The target was ED208_08340, a UPF0235 family protein from Gammaproteobacteria. Its binding site lay across several β-strands and the loops next to them.

Target sequence: MSAPLRLPLKVAPKASRNAVTGWMGETLKLSVTVAPEKGKANQAVVDLLCEVLHLPKSAVRIVRGETSTSKLAEIDGLDAQELHRRLSR

Starting design, an 89-residue helical minibinder: DEEEEDEDDAYFRVIFRALEEIAGLEEPPEFENPRVQAFYRRLRRAAKKGDRREARRLYRQLSREDREAADELVDILFDGLEEIEERRR

The site mixed charged and nonpolar side chains. The target's strands supplied the basic R6, K10, K29 and R64, the acidic E74, and the nonpolar P8, M24 and L72, while its loops supplied E26 and the stretch from G65 to T69. The starting binder met this surface mainly with two helices. Helix 1 lay against target R6, P8, R64 and L72, and helix 4 ran from target R64 past S70 and K10 to M24.

All structures and changes in binding described here were predicted by computation, and none was measured. Each candidate was made from the best design so far, called the baseline, and compared with it. Mutations always refer to binder residues.

The first candidate, A70V, was a poorer predicted binder than the starting design. Binder A70, in helix 4, had only grazed target R64. Valine is bulkier and less suited to a helix than alanine, so crowding or a less stable helix may have been responsible. The mutant could not be placed reliably on the target, which left both explanations untested.

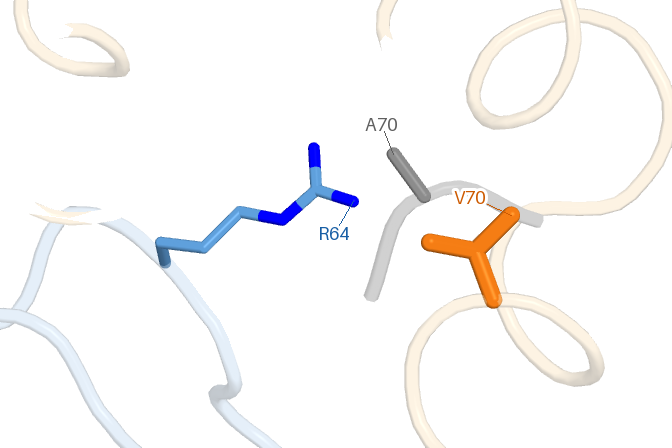
A70V beside target R64, with the old side chain in gray, the new one in orange and the target residue in blue. The close-ups each come from a single predicted structure, whose polar contacts are dashed; a bond that most other predictions lack is treated as absent in the text.

R13H and V74S together were predicted to diminish binding. Binder R13 in helix 1 had formed a salt bridge with target E26, while binder V74 in helix 4 had lightly touched target S70. Histidine is shorter than arginine and mostly uncharged at neutral pH, making it an unlikely substitute in that bridge. No dependable model of the complex emerged, however, and either mutation could have contributed.

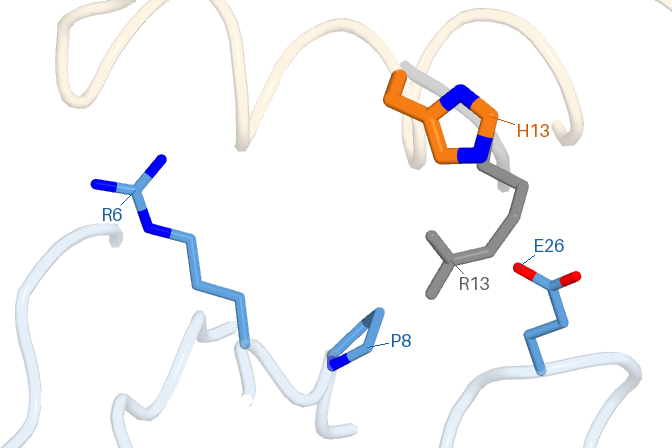
R13H with target R6, P8 and E26.

Combining R13Q, R67K and F78Y produced a large predicted loss and left the binder's placement uncertain. Glutamine had no charge to offer target E26. In helix 4, binder R67 had lain against target R64 and hydrogen-bonded to the backbone of target V63, which a shorter lysine might not reach. Binder F78 had rested on target K10, M24 and S70, where tyrosine would need room for an extra hydroxyl. These possible costs could not be separated.

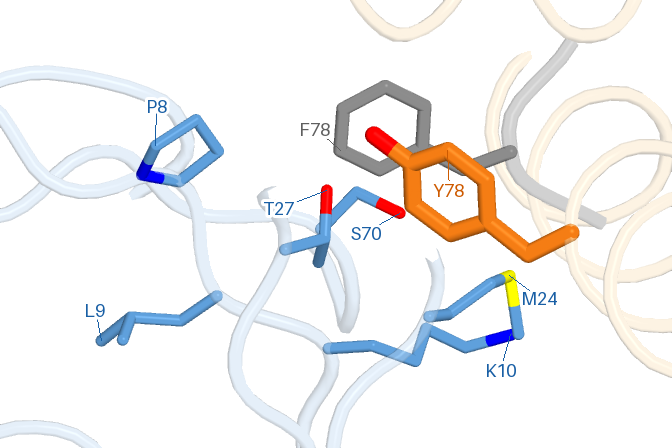
F78Y among target residues including K10, M24, T27 and S70.

The candidate with E7D, Y11D and R13Y, all in helix 1, was a much poorer predicted binder, with no trustworthy bound structure. Binder E7 had leaned on target R6 and R64. Binder Y11 had covered target R64, K71 and L72 and hydrogen-bonded to the target backbone from S70 to L72. A small, charged aspartate probably suited that spot badly, and tyrosine at position 13 could not preserve the salt bridge to target E26.

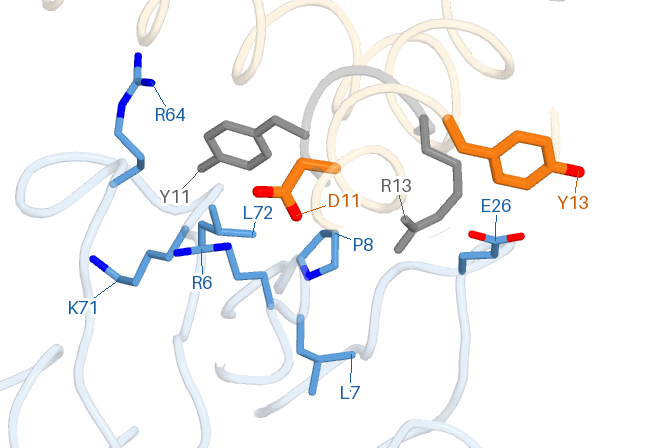
Y11D and R13Y laid onto the earlier design's pose, near target residues including E26, R64, K71 and L72.

Y11M with L81Y was predicted to boost binding, and the pair entered the baseline. Binder M11 kept the packing against target R64 and L72 but gave up the tyrosine's backbone hydrogen bonds and its contact with target K71. In helix 4, binder Y81 sat on target M24 as leucine had, and binder F78 lost contact with target S70. Flexible methionine may have fitted better, or the aromatic ring may have covered target M24 more fully. The contacts alone did not explain the gain.

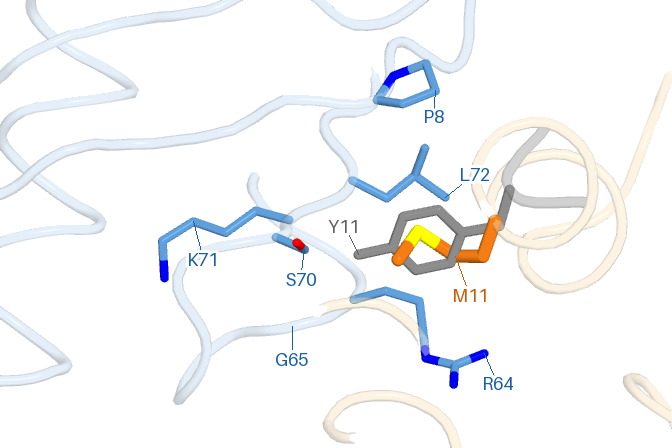
Y11M with target residues including R64, S70, K71 and L72.

V14L and E82F brought a large predicted loss, and the complex could no longer be modelled with confidence. Binder V14 in helix 1 had fitted against target P8, where leucine may have been too big. Binder E82 in helix 4 had both touched target M24 and formed a salt bridge with target K29. Phenylalanine could in principle supply the packing, but not the charge.

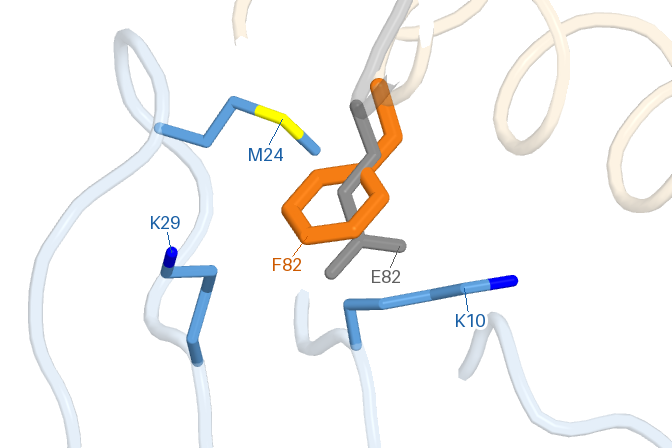
E82F near target K10, M24 and K29.

D8A paired with S63I was predicted to diminish binding sharply. Both original residues had engaged target R64, binder D8 through a salt bridge from helix 1 and binder S63 through a hydrogen bond from helix 3. Neither new side chain could accept a hydrogen bond from arginine. Removing both polar partners was a plausible cause, although no reliable complex was available to confirm it.

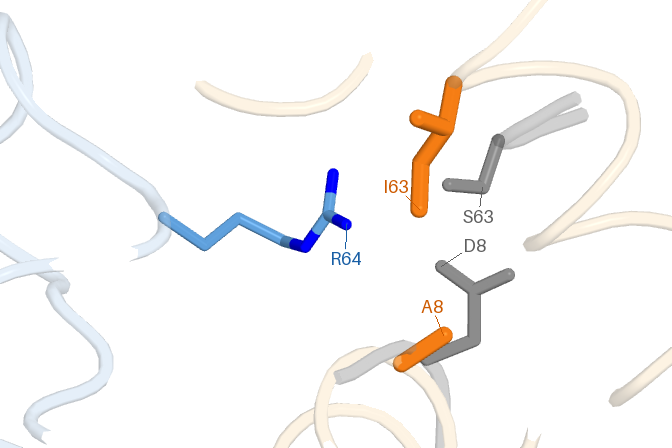
S63I and D8A around target R64.

A10V alone gave a better predicted binder and was carried forward. In helix 1, alanine had contacted target R6 and L72, and valine kept both while also reaching target P8. Nearby, binder E7 gained packing against target R6, and binder M11 lost its packing against target R64. The two added methyl groups probably filled spare room over the nonpolar patch formed by target P8 and L72.

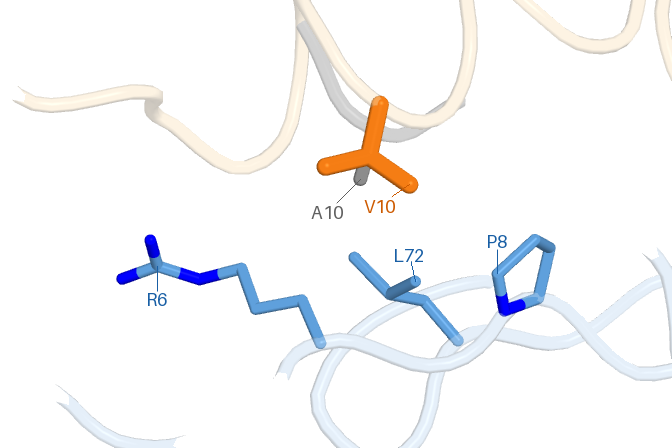
A10V with target R6, P8 and L72.

N33S left predicted binding essentially unchanged, so the baseline kept asparagine. This position lay in a binder loop, and neither side chain made lasting contact with the target, consistent with a neutral exchange of small polar residues.

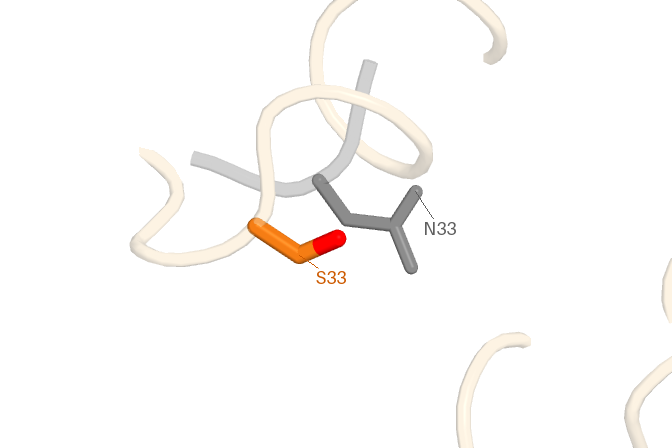
N33S, with no target residue close enough to draw.

Y59F, E82A and R89L together gave a predicted loss. Binder position 59 in helix 3 only brushed target R64 with either ring, and position 89 made no steady target contact before or after. Binder A82 still touched target M24, but the salt bridge to target K29 was gone, a likely cost. Elsewhere, binder E7 lost packing against target R6 and R64, and binder D71 lost a hydrogen bond to the backbone of target G65, although binder M11 regained target R64.

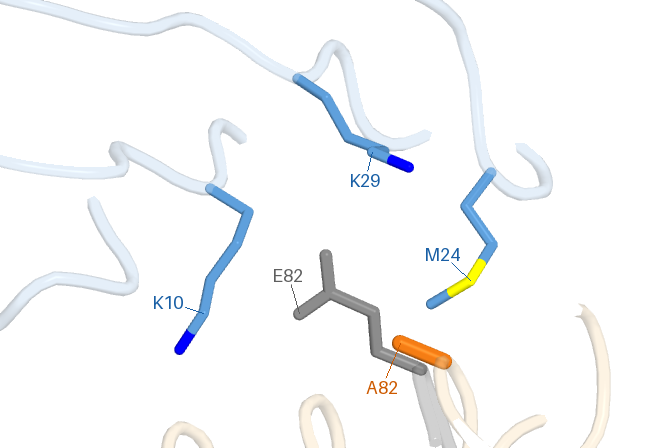
E82A beside target K10, M24 and K29.

With E7P, L25G and F78M, the design became a better predicted binder, and all three joined the baseline. Binder P7 retained contact with target R6, V63 and R64, though not L72, and removed a negative charge from beside target E74. That relief may have helped, and proline is often tolerated near the start of a helix. Binder M78 touched the target more lightly than phenylalanine had, while loop position 25 stayed out of the interface. Binder M11 and V14 gained packing against target R64 and E26, respectively, and target R64 lost its hydrogen bond to binder S63 and its salt bridge to binder D71. No single mutation could be credited.

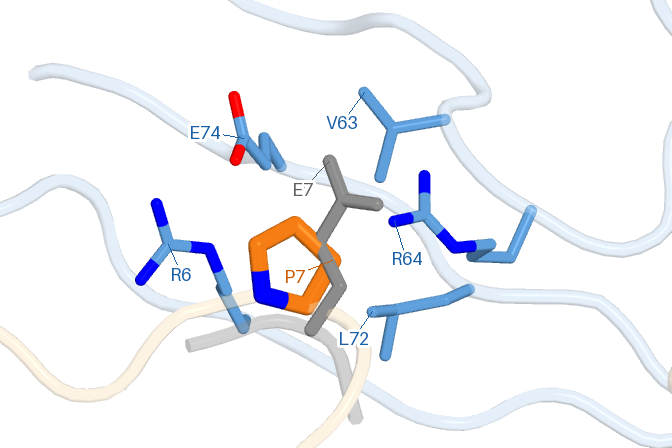
E7P among target R6, V63, R64, L72 and E74.

E5Q and V74K were predicted to diminish binding. Binder loop position 5 held target R6 through a backbone hydrogen bond, which survived the exchange. Binder K74 packed against target S70 and hydrogen-bonded to its backbone, where valine had hardly reached. Its neighbour D75, however, lost a salt bridge to target K10 and a hydrogen bond to target S70, while gaining one to target S68. The new contacts seemed to have displaced more useful ones.

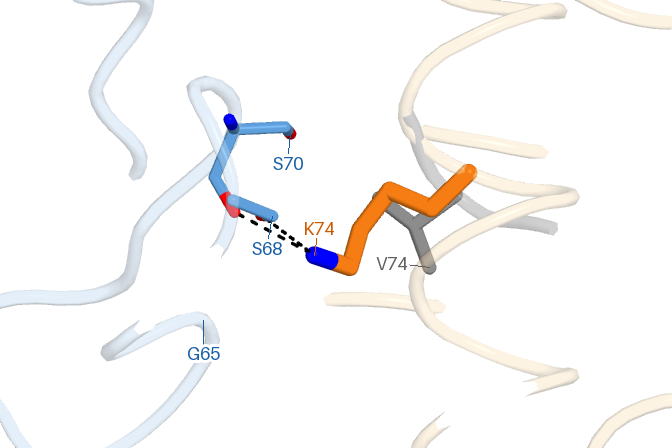
V74K with target G65, S68 and S70.

E2D, R13E and E82R made a far poorer predicted binder. Position 2, in a binder loop, had no stable target contact in either form, but the other mutations reversed charges at the interface. Binder E13 no longer paired with target E26. Binder R82 stayed on target M24 but lost the bridge to target K29 and brought positive charge near target K10. Binder V10 and V14 also lost their packing against target P8 and E26, respectively. Mismatched charges were the likeliest explanation.

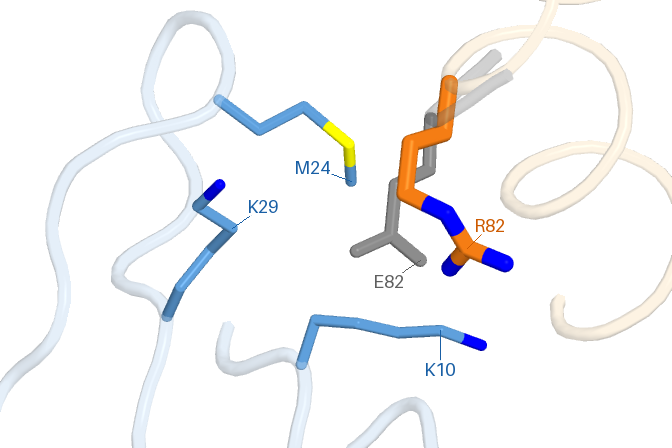
E82R near target K10, M24 and K29.

L19I brought neither a clear predicted gain nor a loss and was not kept. Neither isomer at this helix 1 position engaged the target steadily. Binder R13 gained some packing against target E26, evidently too little to matter.

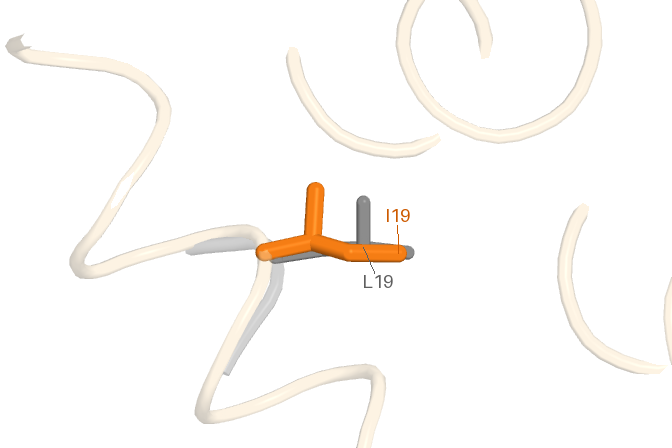
L19I, with no target residue within drawing range.

The combination of E4Y, D71L and D79E resulted in a predicted loss. Binder Y4 lay against target A3, as glutamate had. In helix 4, binder L71 removed a like charge near target E66 but sacrificed the hydrogen bond to the backbone of target G65. Binder E79 kept its charge yet failed to keep the salt bridge to target K10, and binder D75 lost its bonds to target K10 and S70. New bridges from binder R67 to target E66 and from binder E82 to target K10 apparently did not compensate.

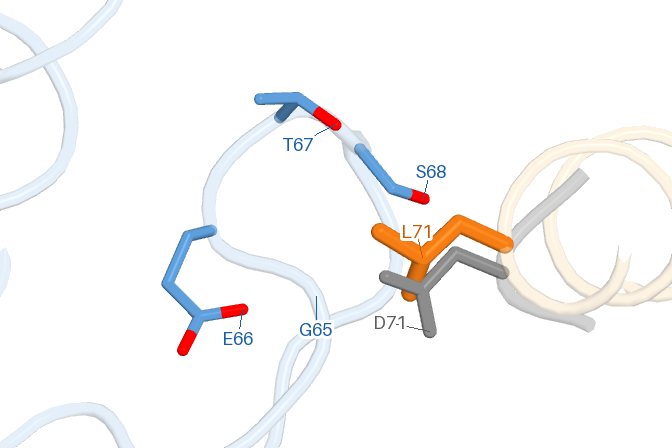
D71L beside target G65, E66, T67 and S68.

I15A, E30H and K49R yielded a predicted gain and were added to the baseline. They lay in helix 1, a loop and helix 2, respectively, and none contacted the target consistently before or after. Binder R13 gained packing against target E26, and binder M78 against target T27. A small adjustment within the binder was possible, but the contacts did not establish a cause.

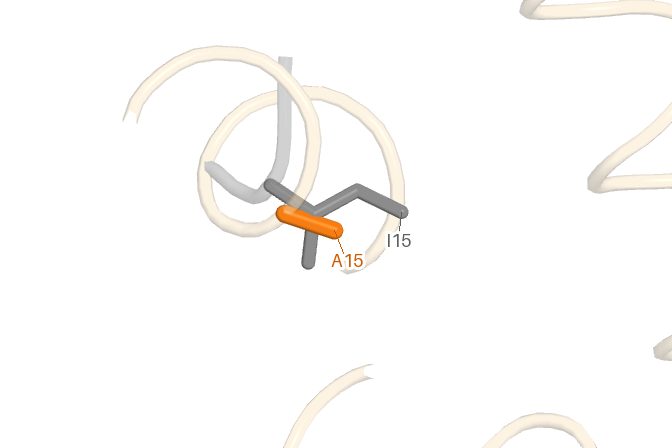
I15A, with no target residue near enough to show.

D79L with E82D was predicted to diminish binding. Binder D82 preserved both the contact with target M24 and the bridge to target K29. Binder L79, in contrast, merely grazed target K10, which lost its salt bridges to both binder positions 79 and 75. Binder V14 also lost contact with target E26. Leaving the lysine without these acids probably outweighed a restored bridge from binder D71 to target R64 and new packing of binder M78 against target M24.

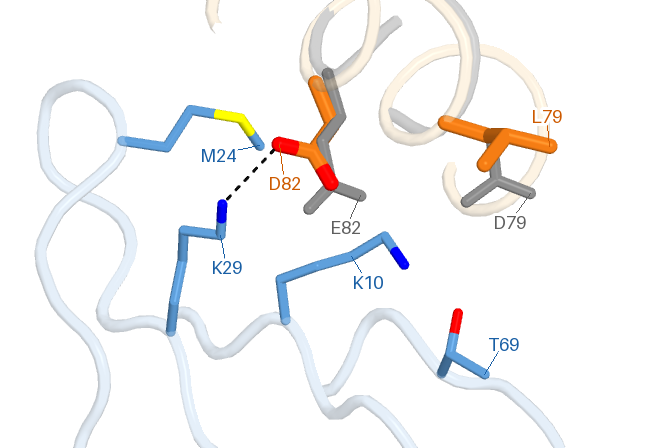
E82D and D79L with target K10, M24, K29 and T69.

The best design overall carried E7P, A10V, Y11M, I15A, L25G, E30H, K49R, F78M and L81Y. It was a far better predicted binder than the starting design, and its interface was modelled with confidence.

Final sequence: DEEEEDPDDVMFRVAFRALEEIAGGEEPPHFENPRVQAFYRRLRRAAKRGDRREARRLYRQLSREDREAADELVDILMDGYEEIEERRR

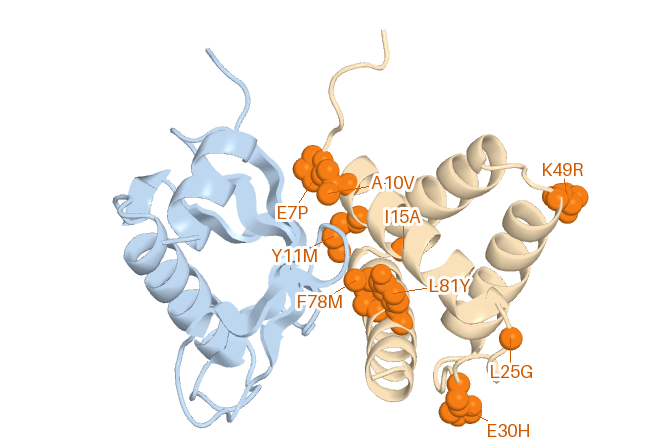
The whole final complex, with the target in pale blue, the binder in pale orange and the side chains that differ from the start as orange spheres.

Taken together, the predictions favored nonpolar packing bordered by complementary charges. On binder helix 1, that meant valine at position 10 over target R6, P8 and L72, the only gain traced to a single mutation, with V14 also against target P8. Proline at 7 and methionine at 11 fitted beside target R64, though each arrived with other mutations. An acid at binder position 8 for target R64 and arginine at 13 for target E26 remained in every baseline.

On helix 4, the predictions favored aspartate at 71 for the backbone of target G65, aspartates at 75 and 79 for target K10, and an acid at 82 for target K29. Binder D75 also bonded to target T69 and S70, while binder M78 lay against target K10 and T27, and binder Y81 against target M24. The predictions disfavored valine at binder position 70 and combinations that removed or reversed the charges at 8, 13 or 82. They also disfavored candidates that broke the bridge from binder D75 to target K10, even when new contacts formed elsewhere.